Engineer: The binder covers a surface of helix, strand and loop on a DUF3024 domain-containing protein from Saccharibacillus, where nonpolar side chains lie among charged ones.

The target sequence is: MDTLTAKRMEALLRGYIAEKIPPSMRTAVRLVYKMEEDRVTLTEERPEPPQYGWTGKDLAQFRLEQGAWSLYAKDETGQWTMAESLAPRHDFEDQLEQFELDPAGLFWK

The starting minibinder, 83 residues long, is: SEEVRRLQAMREDLLKEAREILKNPKKSRMKRRALESVREYLRRVTEGIIAEHPEEVREEYKKLMAFLEELLKKIEEREAAAQ

Predicted complex (target, then binder):
Amino acid sequence: MDTLTAKRMEALLRGYIAEKIPPSMRTAVRLVYKMEEDRVTLTEERPEPPQYGWTGKDLAQFRLEQGAWSLYAKDETGQWTMAESLAPRHDFEDQLEQFELDPAGLFWK
Amino acid sequence: SEEVRRLQAMREDLLKEAREILKNPKKSRMKRRALESVREYLRRVTEGIIAEHPEEVREEYKKLMAFLEELLKKIEEREAAAQ
């Protein structure tokens, strides 16, 4: 994807993350994203005292396929599987909304 | 202290988030999971490294964990009643 589109998506993702987890709770949990050429991976991170650092759990991956965004969830084997109940969407923000609502309970288990 | 103020701010946010979950549980899966993540964090601190904190701070962690457990119990009761 082009640079302008990537910058718009990063701004959207940062705004989403900031709105969903209050600042005072961010010592206990945070959402992070990794943006690549054709995909965005969302990961929930938690500290696990007494050890230092953050442990991640992948929640969802948005993949740009044939001009539309498809949503993937991890199956029981740890592999990415397309969420067949969610149709691909041209607008990334539409898919982010479906991830939030999670009507089939695939991402927020 | 600074840590006590941080924990008190967390208490206020936990209450606010729990109230939002109770208003609309089906649209609050993410918030619900965030509260569970905070519970696990507090459990680890109170069972693991709590002795590294001053007594005032240790008491605030314990109060906050008990408060969060009460909030989650209310949410669970609401979810059970909706079944």
């Amino acid at each position: 994807m082009d640079t302008l589109t990537a910058k718009r998506m990063e701004a959207l993702l940062r705004g989403y993350i900031a709105e969903k987890i209050p600042p005072s709770m961010r010592t206990a949990v945070r959402l992070v994203y990794k943006m690549e050429e054709d995909r965005v991976t969302l990961t929930e991170e938690r500290p696990e005292p007494p050890q230092y650092g953050w442990t991640g759990k992948d929640l969802a991956q948005f993949r740009l396929e044939q001009g539309a965004w498809s949503l993937y969830a991890k199956d029981e084997t740890g592999q990415w599987t397309m969420a067949e109940s969610l149709a691909p969407r041209h607008d990334f923000e539409d898919q982010l909304e479906q991830f939030e609502l999670d009507p089939a309970g695939l991402f927020w288990k | 202290s600074e840590e006590v103020r941080r924990l008190q701010a967390m208490r206020e946010d936990l209450l606010k988030e729990a109230r939002e979950i109770l208003k609309n549980p089906k649209k609050s899966r993410m918030k619900r999971r965030a509260l569970e993540s905070v519970r696990e964090y507090l459990r680890r601190v109170t069972e693991g490294i709590i002795a590294e904190h001053p007594e005032e701070v240790r008491e605030e962690y314990k109060k906050l964990m008990a408060f969060l457990e009460e909030l989650l119990k209310k949410i669970e009761e609401r979810e059970a009643a909706a079944q």

Analyst: All the structures and binding effects here are computed predictions, with no laboratory measurement behind them. Each variant is built on the incumbent, the best design so far, and compared with it.

Engineer: Rate Y41H, in the binder's second helix: helps, hurts, or neutral?

Analyst: Hurts, by prediction. Tyrosine lies against target A28, P47 and P49, whereas histidine keeps only A28. The larger ring probably covers those prolines better. The starting design stays.

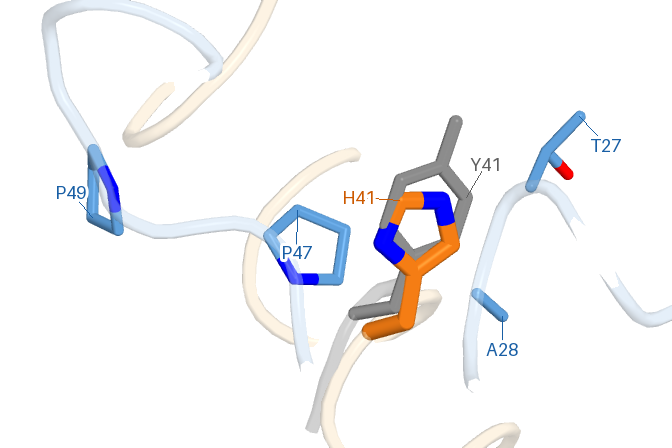
Y41H, with the old side chain gray, the new one orange, and target T27, A28, P47 and P49 blue. Throughout, dashed lines are the polar contacts of just the one model drawn; the discussion ignores those that don't recur across predictions.

Engineer: Verdict on R33K with S37A, in the same helix?

Analyst: Predicted beneficial, and both carry forward. Arginine forms a salt bridge with target E44 but sits near the positive R46 and K57; lysine keeps target W108 and hydrogen-bonds to the K109 backbone. Alanine retains serine's contacts with target V29 and R46. Alanine's preference for helices could contribute, but the two effects cannot be separated.

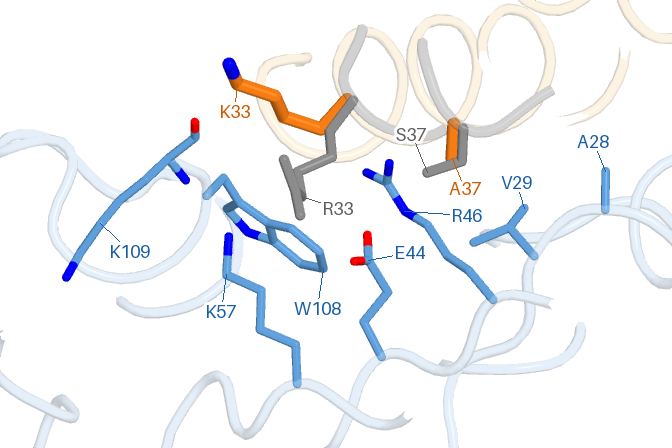
R33K and S37A with target V29, E44, R46, K57, W108 and K109.

Engineer: Is the binder worse than the incumbent after E17I, in the first helix?

Analyst: No, it is predicted to bind better, so E17I is kept. Both side chains touch target P22, whose nonpolar ring plausibly prefers isoleucine. Elsewhere, backbone hydrogen bonds form from binder K27 to target K20, and from binder S28 and R29 to target E100.

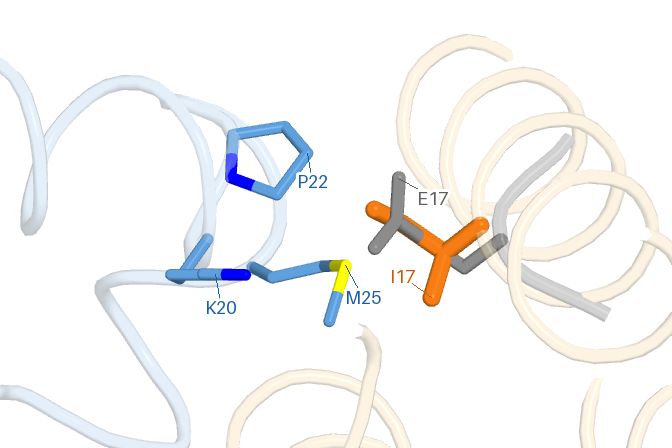
E17I beside target K20, P22 and M25.

Engineer: Does the variant with A9H and A37Y outperform the incumbent?

Analyst: No, it is expected to underperform badly. Position 9, in the first helix, only grazes target S24 either way. Tyrosine keeps target V29 and R46 and hydrogen-bonds to E44, which loses its contact with binder K33. Crowding is possible, though neither substitution is isolated.

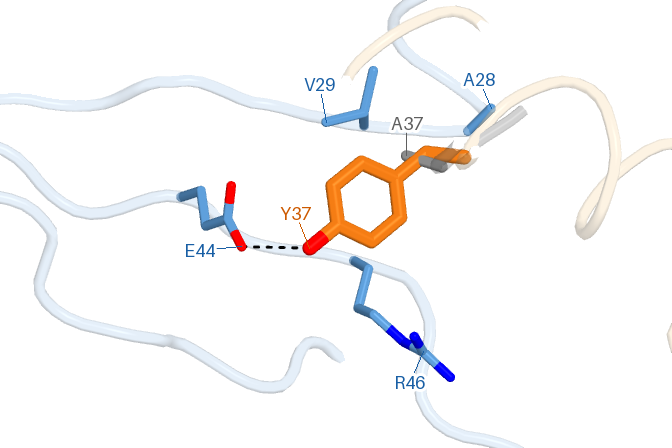
A37Y with target A28, V29, E44 and R46.

Engineer: Your best estimate: do M10S and D13Y, in the first helix, strengthen, weaken or preserve binding?

Analyst: They weaken it greatly, by this estimate. Methionine rests on target S24 and M25, and aspartate hydrogen-bonds to S24. The variant docks differently, with serine at target L4 and tyrosine at R8 and E93, suggesting that the original pair helps position the helix.

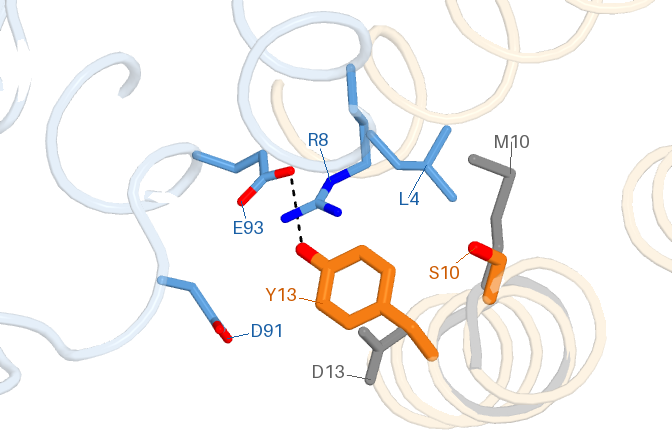
M10S and D13Y near target L4, R8, D91 and E93, with the old binder laid onto the new pose.

Engineer: How do you rate D13E with K33R?

Analyst: The pair hurts predicted binding severely. Glutamate keeps target P22 but loses M25 and the S24 hydrogen bond. The incumbent's lysine now lies against target E44, L59 and W108; arginine gives up L59 and restores the E44 salt bridge, which apparently cannot compensate.

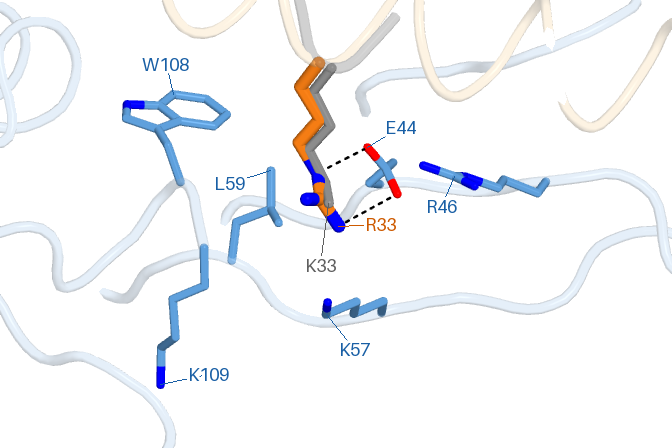
K33R among target E44, R46, K57, L59 and W108.

Engineer: Verdict on K31E with A37S, both in the second helix?

Analyst: Strongly detrimental, as modelled. Position 31 trades a salt bridge with target E19 for one with K20, but approaches the negative E100. Serine loses target R46. The backbone bonds from binder K27, S28 and R29 also go, perhaps through charge repulsion.

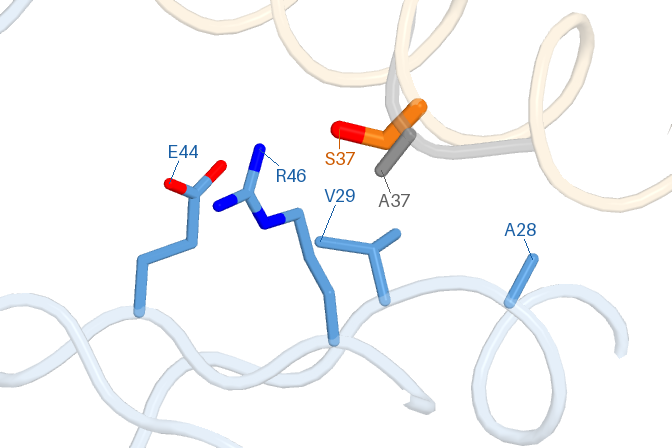
A37S with target A28, V29, E44 and R46.

Engineer: Is the binder worse after I17A and R44E?

Analyst: Yes, it is predicted to bind worse. Alanine no longer reaches target P22. Late in the second helix, arginine meets target E48 and P49, while glutamate finds no lasting partner, possibly because E48 repels it. Either loss could matter.

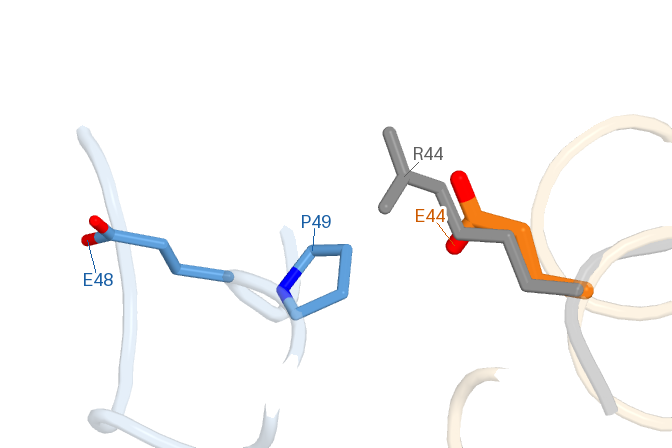
R44E beside target E48 and P49.

Engineer: Does the variant with M10K and K33Y outperform the incumbent?

Analyst: No, it underperforms in the prediction. Lysine at position 10 hydrogen-bonds to the target's S24 backbone but lacks methionine's contact with M25, which binder L14 also loses. Tyrosine keeps target E44, L59 and W108 and adds a hydrogen bond to E44. Lost nonpolar contact may outweigh these polar gains.

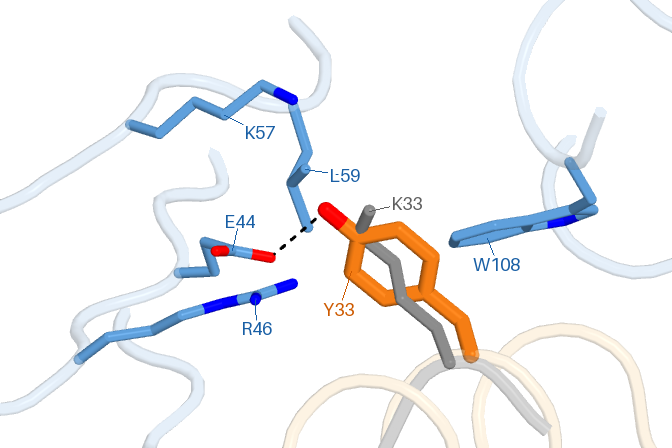
K33Y among target E44, R46, K57, L59 and W108.

Engineer: What is your best estimate for I17M?

Analyst: It weakens binding, by this estimate. Methionine keeps target P22 and adds M25, but binder R29 and M30 lose contacts with target E100. The local contacts do not explain the decline.

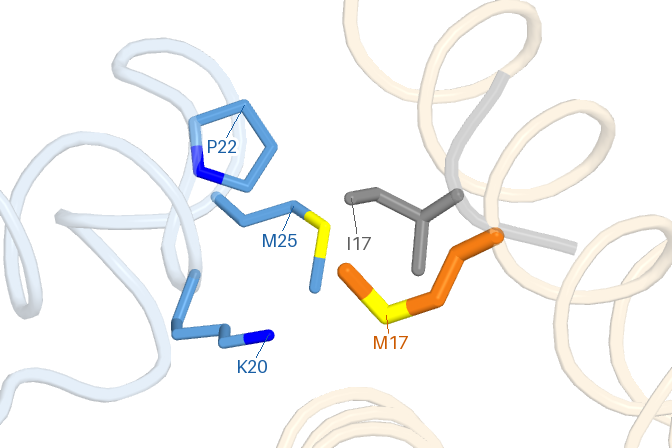
I17M beside target K20, P22 and M25.

Engineer: Rate D13E with M30Q: helps, hurts, or neutral?

Analyst: Hurts greatly, by prediction. Glutamate again loses the hydrogen bond to target S24. Early in the second helix, methionine nestles against target K20, L31 and W108; glutamine loses L31 and the backbone bond to E100. A polar amide may suit that largely nonpolar spot poorly.

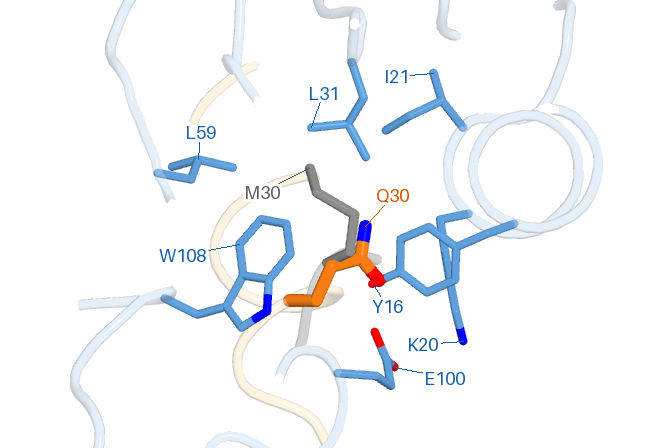
M30Q with target K20, I21, L31, E100 and W108.

Engineer: Verdict on M10A with I17A, both in the first helix?

Analyst: Strongly detrimental to predicted binding. Methionine covers target S24 and M25, and isoleucine covers P22, but neither alanine stays in touch with the target. Binder D13 also loses target P22, and binder L14 loses target M25. Two methyl groups are probably too short to hold the helix against this patch.

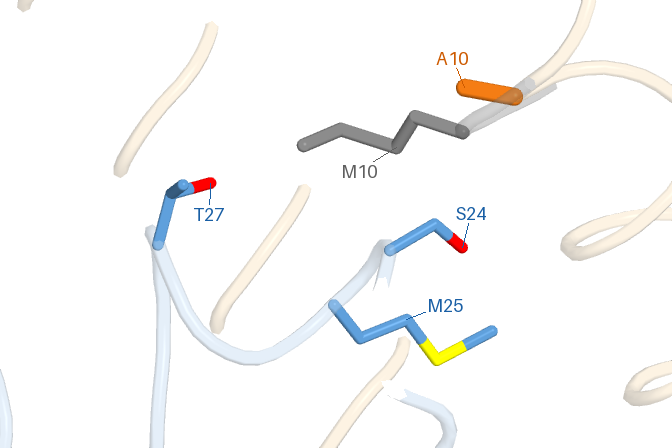
M10A beside target S24, M25 and T27.

Engineer: Is the binder worse than the incumbent after S28N, at the start of the second helix?

Analyst: Yes, it is expected to bind worse. Serine makes a backbone hydrogen bond with target E100, which asparagine merely brushes, and binder K27 and R29 lose their backbone bonds too. Serine's compact shape may permit a closer approach.

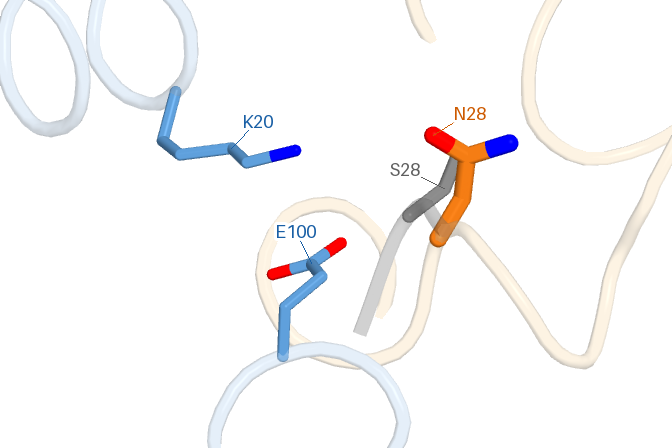
S28N beside target K20 and E100.

Engineer: Does the variant with L14A and K31F outperform the incumbent?

Analyst: No, it underperforms, as modelled. In the first helix, leucine rests on target M25, which alanine hardly reaches. Phenylalanine stays against target K20 but, being uncharged, cannot keep lysine's salt bridge with E19. The backbone bonds from binder K27, S28 and R29 disappear as well, so several losses could share the blame.

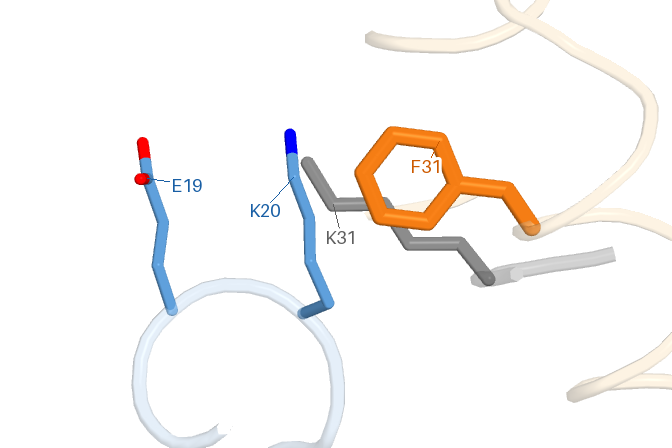
K31F beside target E19 and K20.

Engineer: Could you estimate whether S28V with V38A strengthens, weakens or preserves binding?

Analyst: Weakens it sharply, by this estimate. Valine at position 28 gives up the backbone bond to target E100 and finds no replacement. Midway along the second helix, binder V38 sits on target M25 and A28, which alanine only skims. Branching at the helix start and a gap in the nonpolar contact may each carry a cost.

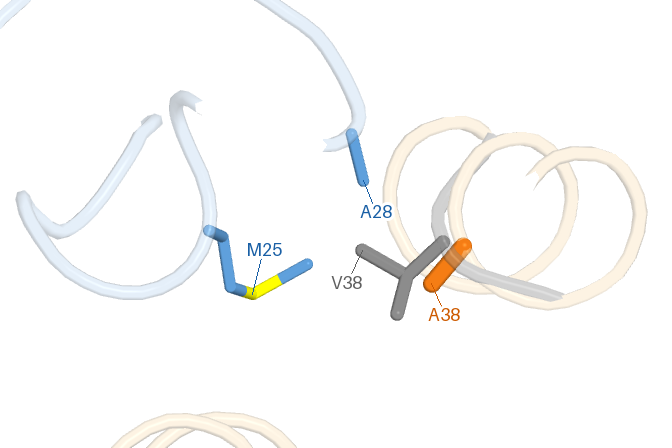
V38A beside target M25 and A28.

Engineer: Rate S28T with A37G: helps, hurts, or neutral?

Analyst: Hurts badly, in the prediction. Threonine has a hydroxyl like serine's, yet it too loses target E100. Glycine loses alanine's contact with target V29 and scarcely meets R46. Its flexibility could also loosen the helix, though this variant cannot say which substitution matters more.

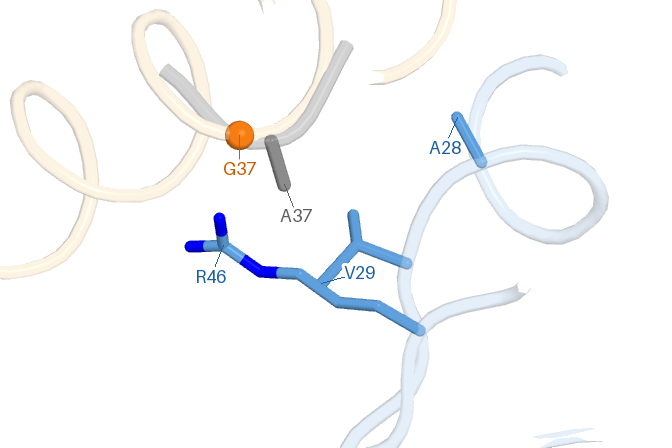
A37G with target A28, V29 and R46.

Engineer: Verdict on I17M with A34L, one in each of those helices?

Analyst: Predicted beneficial, and this becomes the incumbent. Alanine at position 34 only grazes target I21, M25 and V29, whereas leucine settles against I21, V29 and W108. Methionine again spans target P22 and M25. Binder R29 gains a salt bridge with target D102, although binder K27, S28 and R29 lose their backbone bonds to target K20 and E100. Since I17M alone is predicted to hurt, the gain likely comes from leucine filling a nonpolar hollow, by itself or in concert with methionine.

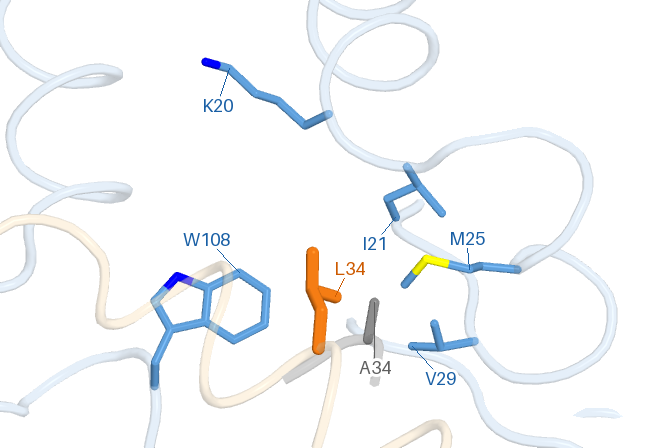
A34L among target K20, I21, M25, V29 and W108.

Engineer: Is the binder worse after I50L, in the loop following the second helix?

Analyst: No, it is predicted to bind about the same, and the incumbent stays. Isoleucine touches target P47, while leucine has no consistent partner. Nearby, binder Y41 trades target T27 for P49, and binder A37 and R44 gain contact with target R46 and E48 respectively, which may offset the loss.

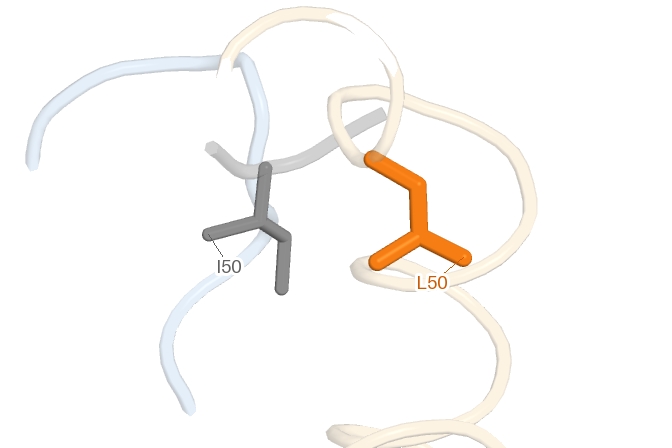
I50L, with the old binder laid onto the new pose and no target residue close enough to draw.

Engineer: Which design is best overall?

Analyst: The one carrying E17M, R33K, A34L and S37A relative to the start. It is predicted to bind far better than the starting design, with a confidently modelled interface.

Its sequence is: SEEVRRLQAMREDLLKMAREILKNPKKSRMKRKLLEAVREYLRRVTEGIIAEHPEEVREEYKKLMAFLEELLKKIEEREAAAQ

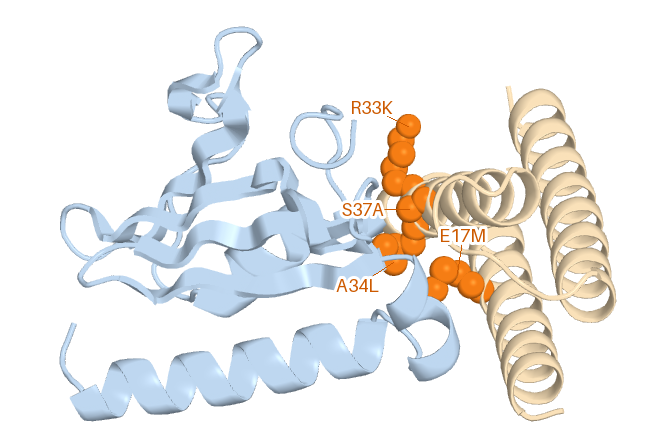
The whole final complex, target pale blue and binder pale orange, with the side chains that differ from the start as orange spheres.

Engineer: What does this target want from a binder?

Analyst: The predictions favor nonpolar coverage from two helices. On the first, binder M10, L14 and position 17 cover the patch around target P22 and M25, while the short D13 hydrogen-bonds to target S24. Position 17 suits a sizeable nonpolar residue, though methionine comes out ahead only alongside L34.

On the second, they favor binder M30 and L34 against target W108, with the leucine also reaching target I21 and V29. Further along, they favor alanine at 37, valine at 38 over target M25 and A28, and tyrosine at 41 over target P47. Around that core, the best design has serine at 28, lysines at 31 and 33, and arginines at 29 and 44 that pair with target D102 and E48.

They disfavor shrinking the nonpolar side chains or making them polar, enlarging binder D13 or S28, and placing glutamate near target E48 or E100. Much of that evidence comes from paired substitutions, so individual blame is uncertain. A new hydrogen bond or salt bridge alone is no assurance of better predicted binding.